Antibody mutations at the surface of a Deinococcus Nudix hydrolase

The antibody Fv described here covered a patch of loops and strands on a Nudix hydrolase domain-containing protein from Deinococcus. The patch combined a proline-rich loop with nearby leucines, threonines and a few charged side chains. Nothing here was measured: every structure and every effect on binding was a computed prediction.

Target sequence: MGDSIFCVRAVILCLRDGHLLVNAEQGVNFLYLPGGAIKSGEATPESAAREWTEETGLPAGPLRLAGVVENFFPHSGRQWHEIGFYYRMAAPPELPPTPFTVNDNPNVTCLWLPLAEVRKRRVVPLPVRDLLEGPGGSVRHIVNRA

Starting design: VH: QVQLQESGPGLVKPSETLSLTCTVSGFSVSGYAWHWVRQAPGKGLEWLGVINDEILIAYNTPFTSRLTISVDTSKNQFSLKLSSVTAADTAVYYCARVQSGDGLHWGQGTLVTVSS VL: EIVLTQSPDFQSVTPKEKVTITCRASQSVGKFLHWYQQKPDQSPKLLIKHASTLQSGIPSRFSGSGSGTDFTLTINSLEAEDAATYYCQQSESLPYTFGQGTKLEIK

This is the structural model for those sequences.
Amino acid sequence: MGDSIFCVRAVILCLRDGHLLVNAEQGVNFLYLPGGAIKSGEATPESAAREWTEETGLPAGPLRLAGVVENFFPHSGRQWHEIGFYYRMAAPPELPPTPFTVNDNPNVTCLWLPLAEVRKRRVVPLPVRDLLEGPGGSVRHIVNRA
Amino acid sequence: QVQLQESGPGLVKPSETLSLTCTVSGFSVSGYAWHWVRQAPGKGLEWLGVINDEILIAYNTPFTSRLTISVDTSKNQFSLKLSSVTAADTAVYYCARVQSGDGLHWGQGTLVTVSS
Amino acid sequence: EIVLTQSPDFQSVTPKEKVTITCRASQSVGKFLHWYQQKPDQSPKLLIKHASTLQSGIPSRFSGSGSGTDFTLTINSLEAEDAATYYCQQSESLPYTFGQGTKLEIK
Repeated sequence: MGDSIFCVRAVILCLRDGHLLVNAEQGVNFLYLPGGAIKSGEATPESAAREWTEETGLPAGPLRLAGVVENFFPHSGRQWHEIGFYYRMAAPPELPPTPFTVNDNPNVTCLWLPLAEVRKRRVVPLPVRDLLEGPGGSVRHIVNRA
Repeated sequence: QVQLQESGPGLVKPSETLSLTCTVSGFSVSGYAWHWVRQAPGKGLEWLGVINDEILIAYNTPFTSRLTISVDTSKNQFSLKLSSVTAADTAVYYCARVQSGDGLHWGQGTLVTVSS
Repeated sequence: EIVLTQSPDFQSVTPKEKVTITCRASQSVGKFLHWYQQKPDQSPKLLIKHASTLQSGIPSRFSGSGSGTDFTLTINSLEAEDAATYYCQQSESLPYTFGQGTKLEIK
């Protein structure tokens, strides 16, 4: 048995007017992004769109791969090896521009974090801050060992 | 479910500071957006401000010099302080949270009277 | 700041009749317009979010419509318990603003 839990996740970097959509969750001391684990037979942009729709009730807009993060970290007494695919997406106009909740997870507030604040806050995984800078013309590959 | 309870003195003297606390039950004050709204007797609703941890703090323009909204995570509360009050600040004060998208869910309200 | 103007300010109405309340925004709020009901000595209650989405537990006689700058709250068959003051509120931008209110009374 490998002691590591291996997973692949698809994640959306939702952007509006220099702000990043982040989730703040009850009992959690960091901010995180919409997304989730892929399903067998599902390409990562399909997973990103599915998770987005499950979380927001809205169809995903055009997705552009910004980067891939390999993340090695301890969690819940287990060692994780996570491969995350991070997609940029412009915010759909149906998203509230002020803090809001989604009906299927009442413990989470969605809010807009200025991009200048991303490095000042605990937005995880930390390499995400490097995916948001620059023109976004090339796909980044980052390995993060915690 | 989530319950909001405003508390504070019902009477405040002119020129002093009005201080109110909203106690949150069944929910953590951290990681959520919290609002204050007031209503003068027989009048309409007036939004005062919002706080979401240290990420967002915004006040309605007429109050920017007198209003402070803060969060106390250890007590699971958020608070309002309004300085230099006058009779015009007599109102029912409501705390509120976002619910069902960005609609508001309101506490019961507490009347504060500013009188000498 | 976005000013919301409701019409009428006051209406005395007969039970079972249709009531229409309008809210006009000084600039577009898209669909980020909500309606609240406030009965005497009570806190406001959310009726309709995002112009037209009826909240759970609210009677189906209530409906909302509109987008942009012009919005309508409709009560299709007024009941005695609907006597209250109704407010529109926009969440397109901070500061949040409310309409001045529409008071409905029963004849």

Antibody residues are labelled VH or VL and numbered sequentially along each chain. Each variant was made from the working design, the best one up to that point, and compared with it.

VH V98T was predicted to impair binding. The valine, in CDR-H3, only grazed target P99, F100 and T101, and the threonine variant could not be placed reliably. The two side chains are similar in size, so the cost may have come from putting a hydroxyl in a largely nonpolar spot.

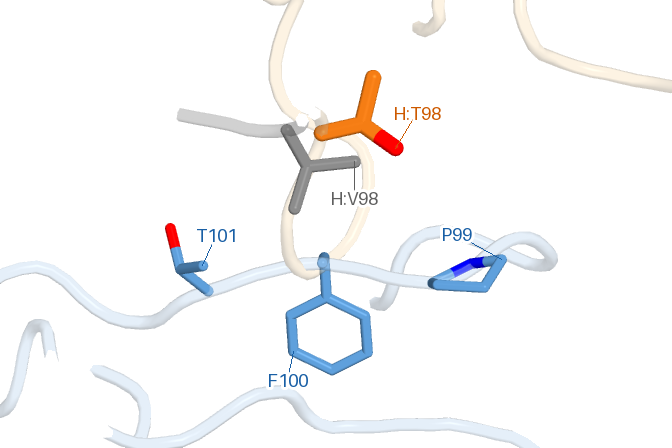
VH V98T is overlaid on the earlier design's pose, with the old side chain in gray, the new one in orange and target P99, F100 and T101 in blue. The close-ups each come from a single predicted structure, whose polar contacts are dashed; a bond that most other predictions lack is treated as absent in the text.

VH S100Q scored below the working design. This CDR-H3 serine took part in a backbone hydrogen bond with target T101. No dependable model emerged with glutamine, but its longer side chain may have been hard to fit without shifting the loop.

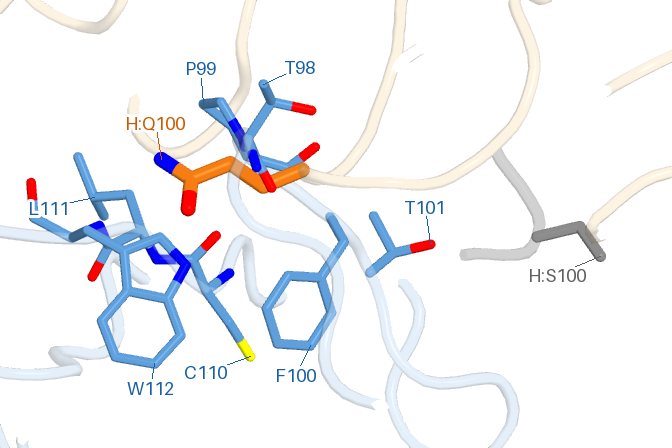
VH S100Q is overlaid on the earlier pose near target T98 to T101 and C110 to W112.

VH E54D was predicted to improve binding and was carried forward. In CDR-H2, glutamate and aspartate both made a salt bridge and a backbone hydrogen bond with target R121, so the contacts alone did not explain the gain. Aspartate is one methylene shorter and may have given up less freedom in pairing with the arginine.

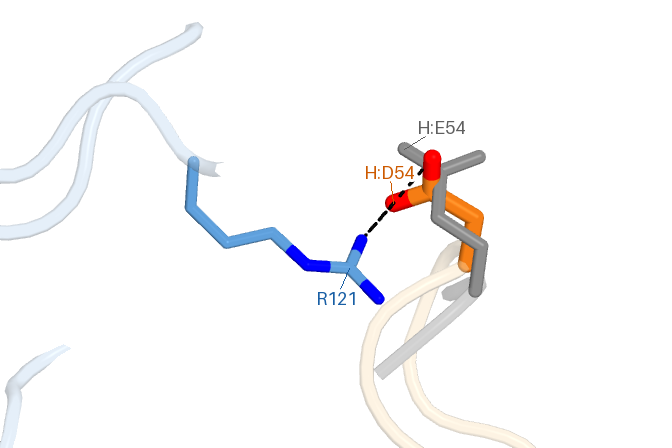
VH E54D is shown with target R121.

VH G31R scored about level with the working design and was not kept. The CDR-H1 glycine made a backbone hydrogen bond with target T109. Arginine preserved it, lay against target A24, E25 and N29, and hydrogen bonded to the backbone of target V28 and N29, while VH V98 gained contact with target T101. The cost of ordering and partly desolvating a long, charged side chain may have cancelled these additions.

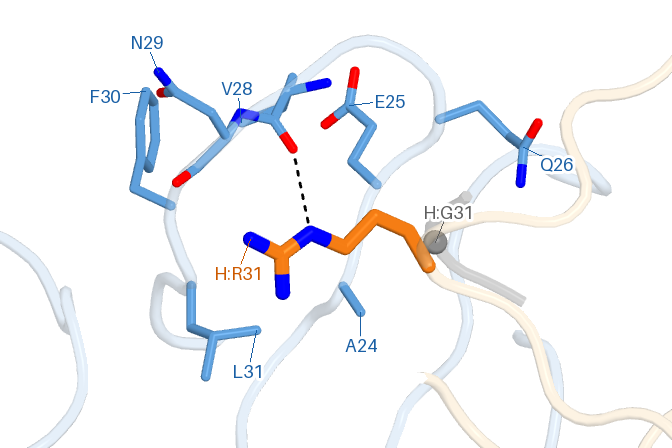
VH G31R is shown with target A24 to Q26 and V28 to L31.

VH G101D was expected to reduce affinity sharply. The CDR-H3 glycine hydrogen bonded with target T101, main chain to main chain. So close an approach probably left little room for a side chain, although the aspartate variant's placement was too uncertain to confirm this.

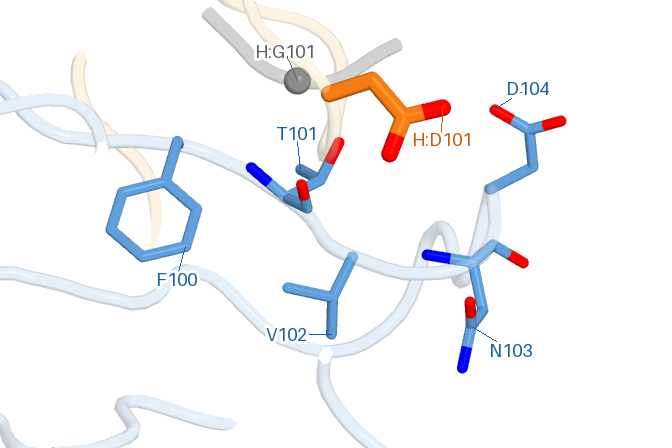
VH G101D is overlaid on the earlier pose beside target F100 to D104.

VL S91D was predicted to destabilize the complex severely. The serine, in CDR-L3, made only glancing contact with target P97 and T98, and the variant gave no trustworthy structure. Neither target residue offered a positive charge, so a carboxylate there may have lost water without gaining a suitable partner.

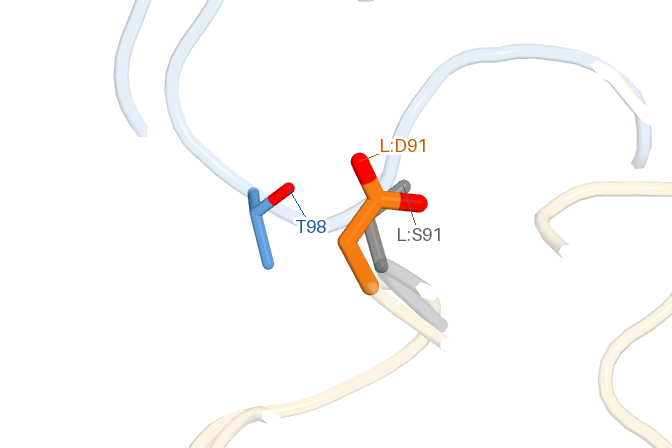
VL S91D is shown with target T98.

VH D54G scored far below the working design. Glycine removed the carboxylate that had paired with target R121. The new geometry was uncertain, but loss of the salt bridge was the likely cause, perhaps compounded by a looser CDR-H2.

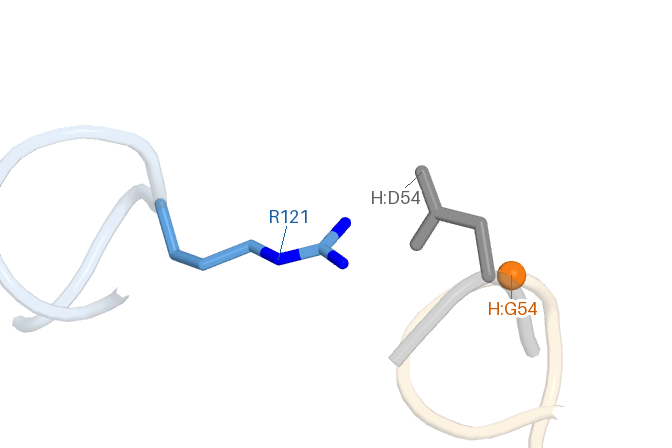
VH D54G is shown with target R121.

VL F32H was predicted to diminish binding greatly. The CDR-L1 phenylalanine rested along target E94, L95, P96 and P97, and aromatic rings generally pack well against prolines. Histidine could not be positioned with confidence, but its smaller, more polar ring probably covered this stretch less well.

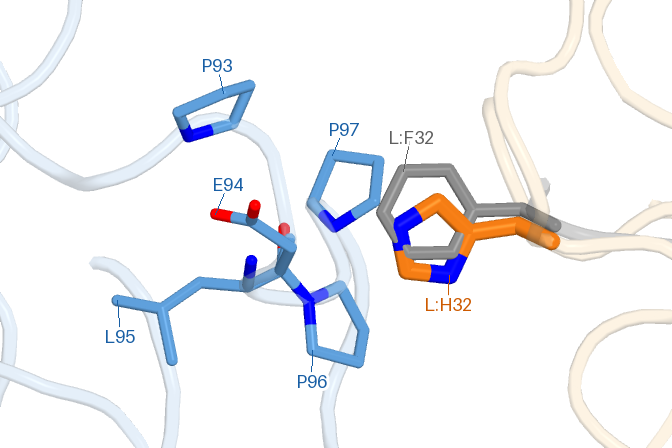
VL F32H is overlaid on the earlier pose along target P93 to P97.

With VH D54W, affinity was expected to be much reduced. The charge that had complemented target R121 was gone, and no reliable binding mode was found. Since both a tiny and a bulky neutral residue fared badly, the position appeared to depend on its negative charge.

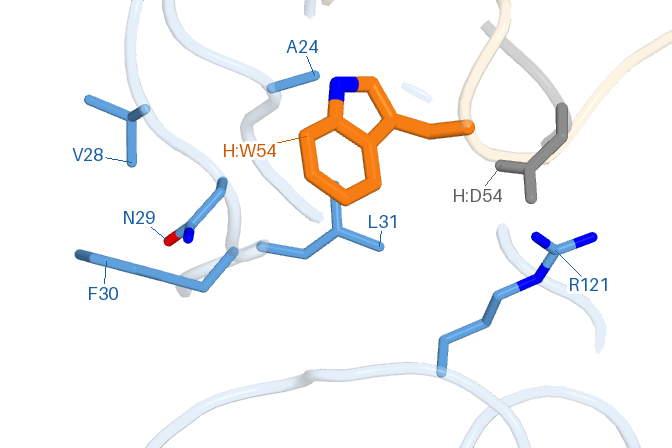
VH D54W is shown with target A24, V28 to L31 and R121.

VH Y32S was expected to enhance affinity, and it joined VH E54D in the working design. The CDR-H1 tyrosine had leaned on target T101, P106 and N107 and hydrogen bonded to the backbone of that proline. Serine instead hydrogen bonded to target Q26. Elsewhere, VH F27 gained contact with target N107, while target D104 acquired a hydrogen bond from VH S100 and a salt bridge with the framework residue VL K49. Removing the ring may have let the surrounding surfaces settle together more favorably.

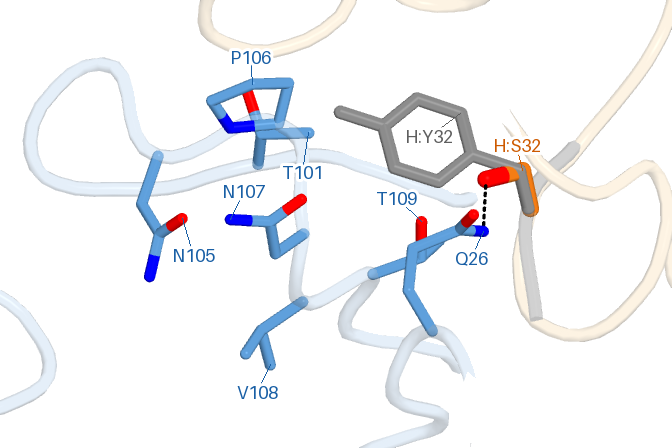
VH Y32S is shown with target Q26, T101 and N105 to T109.

VL F32W was predicted to impair binding. Tryptophan covered the same stretch as phenylalanine, target E94 to P97, so the contacts gave no clear reason. Taken with the histidine variant, the result suggested that this surface preferred a ring of phenylalanine's size and nonpolar character.

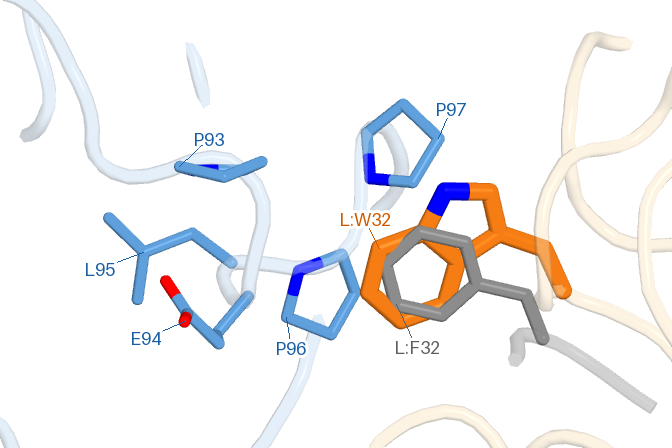
VL F32W is shown along target P93 to P97.

VL E92I scored far below the working design. The CDR-L3 glutamate merely brushed target P97, and the isoleucine variant had no well-defined placement, leaving so large a loss unexplained by direct contacts. A change in loop shape or local charge was possible.

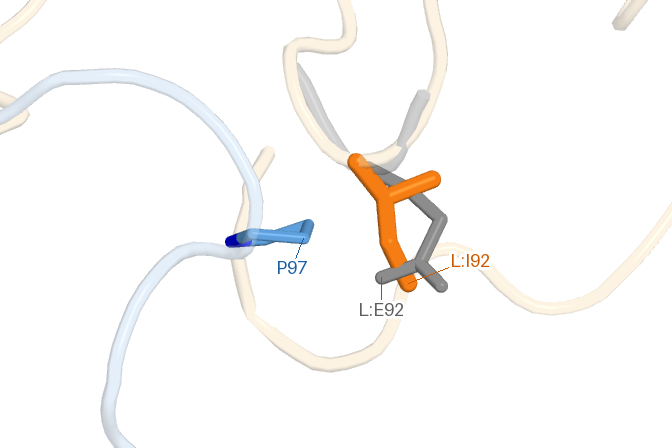
VL E92I is overlaid on the earlier pose beside target P97.

VH G101T was predicted to destabilize the complex greatly. Whether glycine's main-chain pairing with target T101 survived could not be determined. Threonine is neutral yet fared badly as aspartate had, which pointed to crowding, or to a backbone shape suited to glycine, more than to charge.

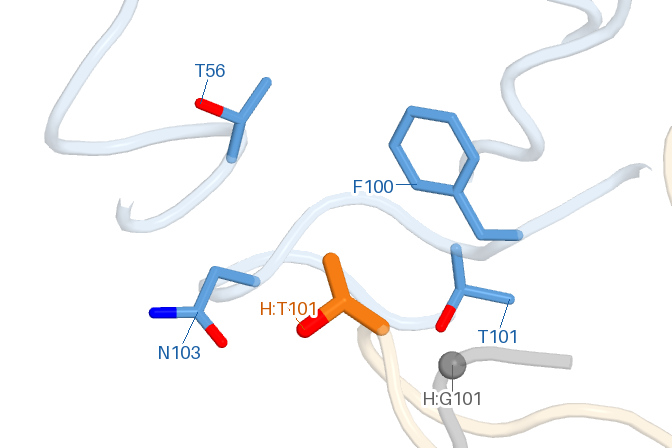
VH G101T is shown with target T56, F100, T101 and N103.

VH N52L was predicted to boost binding and was added to the working design. The CDR-H2 asparagine had touched target L111, whereas leucine nestled against both T109 and L111 on the target strand. Exchanging an amide for a hydrocarbon of similar size plausibly gave a better match to the target's leucine and the methyl group of its threonine.

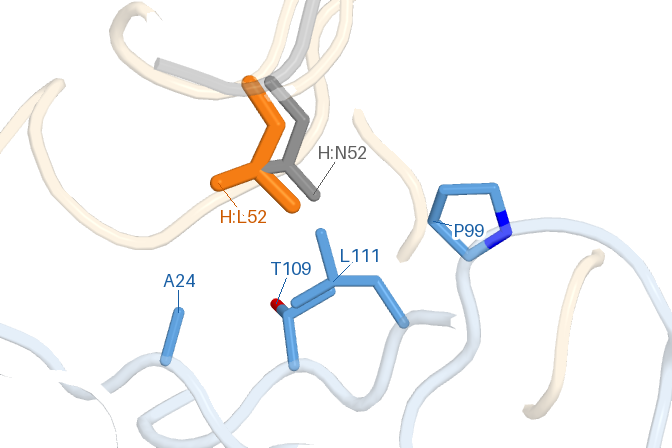
VH N52L is shown with target A24, P99, T109 and L111.

VH V98Y was expected to reduce affinity steeply. In the working design, the valine now sat against target F100. Tyrosine instead contacted target T101 and T109 and hydrogen bonded to the backbone of target P99, and VH S30 gained a main-chain hydrogen bond with target G27. However, VH F27 lost contact with target P106, and the backbone hydrogen bonds of VH S28 with target Q26 and of VH G31 with target T109 disappeared. The large ring seemed to make its contacts by displacing CDR-H1.

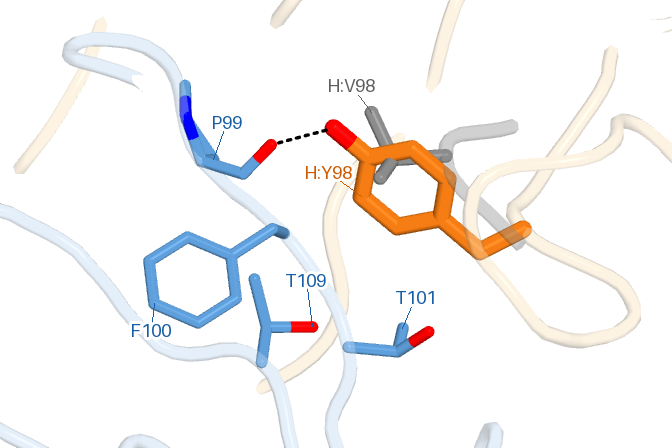
VH V98Y is shown with target P99, F100, T101 and T109.

The best design overall carried VH Y32S, N52L and E54D, with VL unchanged. It scored far above the starting design, and its interface was modelled with confidence.

Final design: VH: QVQLQESGPGLVKPSETLSLTCTVSGFSVSGSAWHWVRQAPGKGLEWLGVILDDILIAYNTPFTSRLTISVDTSKNQFSLKLSSVTAADTAVYYCARVQSGDGLHWGQGTLVTVSS VL: EIVLTQSPDFQSVTPKEKVTITCRASQSVGKFLHWYQQKPDQSPKLLIKHASTLQSGIPSRFSGSGSGTDFTLTINSLEAEDAATYYCQQSESLPYTFGQGTKLEIK

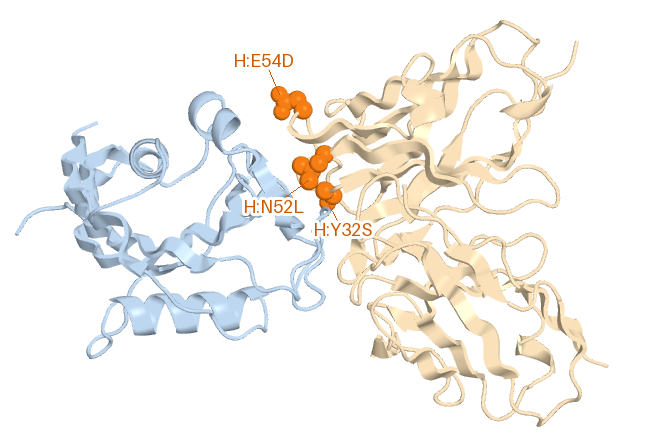
The whole final complex is shown with the target in pale blue, the antibody in pale orange and the side chains changed by VH Y32S, N52L and E54D as orange spheres.

Taken together, the predictions favored a binder that followed the target's proline-rich loop closely. Phenylalanine at VL 32 covered target E94 to P97 and outranked both histidine and tryptophan. VL S91, L94 and Y96 gathered around target T98, and VH A33 and L56 met target P99, although of these only the serine was varied. A compact, nonpolar valine at VH 98 suited target F100, and glycine at VH 101 allowed main-chain pairing with target T101.

Beside that loop, the predictions favored a hydrophobic leucine at VH 52 against target T109 and L111, and an acid at VH 54, preferably aspartate, opposite target R121. They also preferred a small serine to tyrosine at VH 32. That benefit may have been indirect, since the serine's own hydrogen bond was not among the final contacts, while those of VH F27 with target N107 and VL K49 with target D104 persisted.

The predictions argued against adding a side chain at VH 101, removing the charge at VH 54, adding polarity or bulk at VH 98, or placing glutamine at VH 100. Even lightly engaged positions called for care, as aspartate at VL 91 and isoleucine at VL 92 were both strongly disfavored. On this surface, predicted affinity followed the fit of side-chain size and chemistry more closely than the addition of contacts.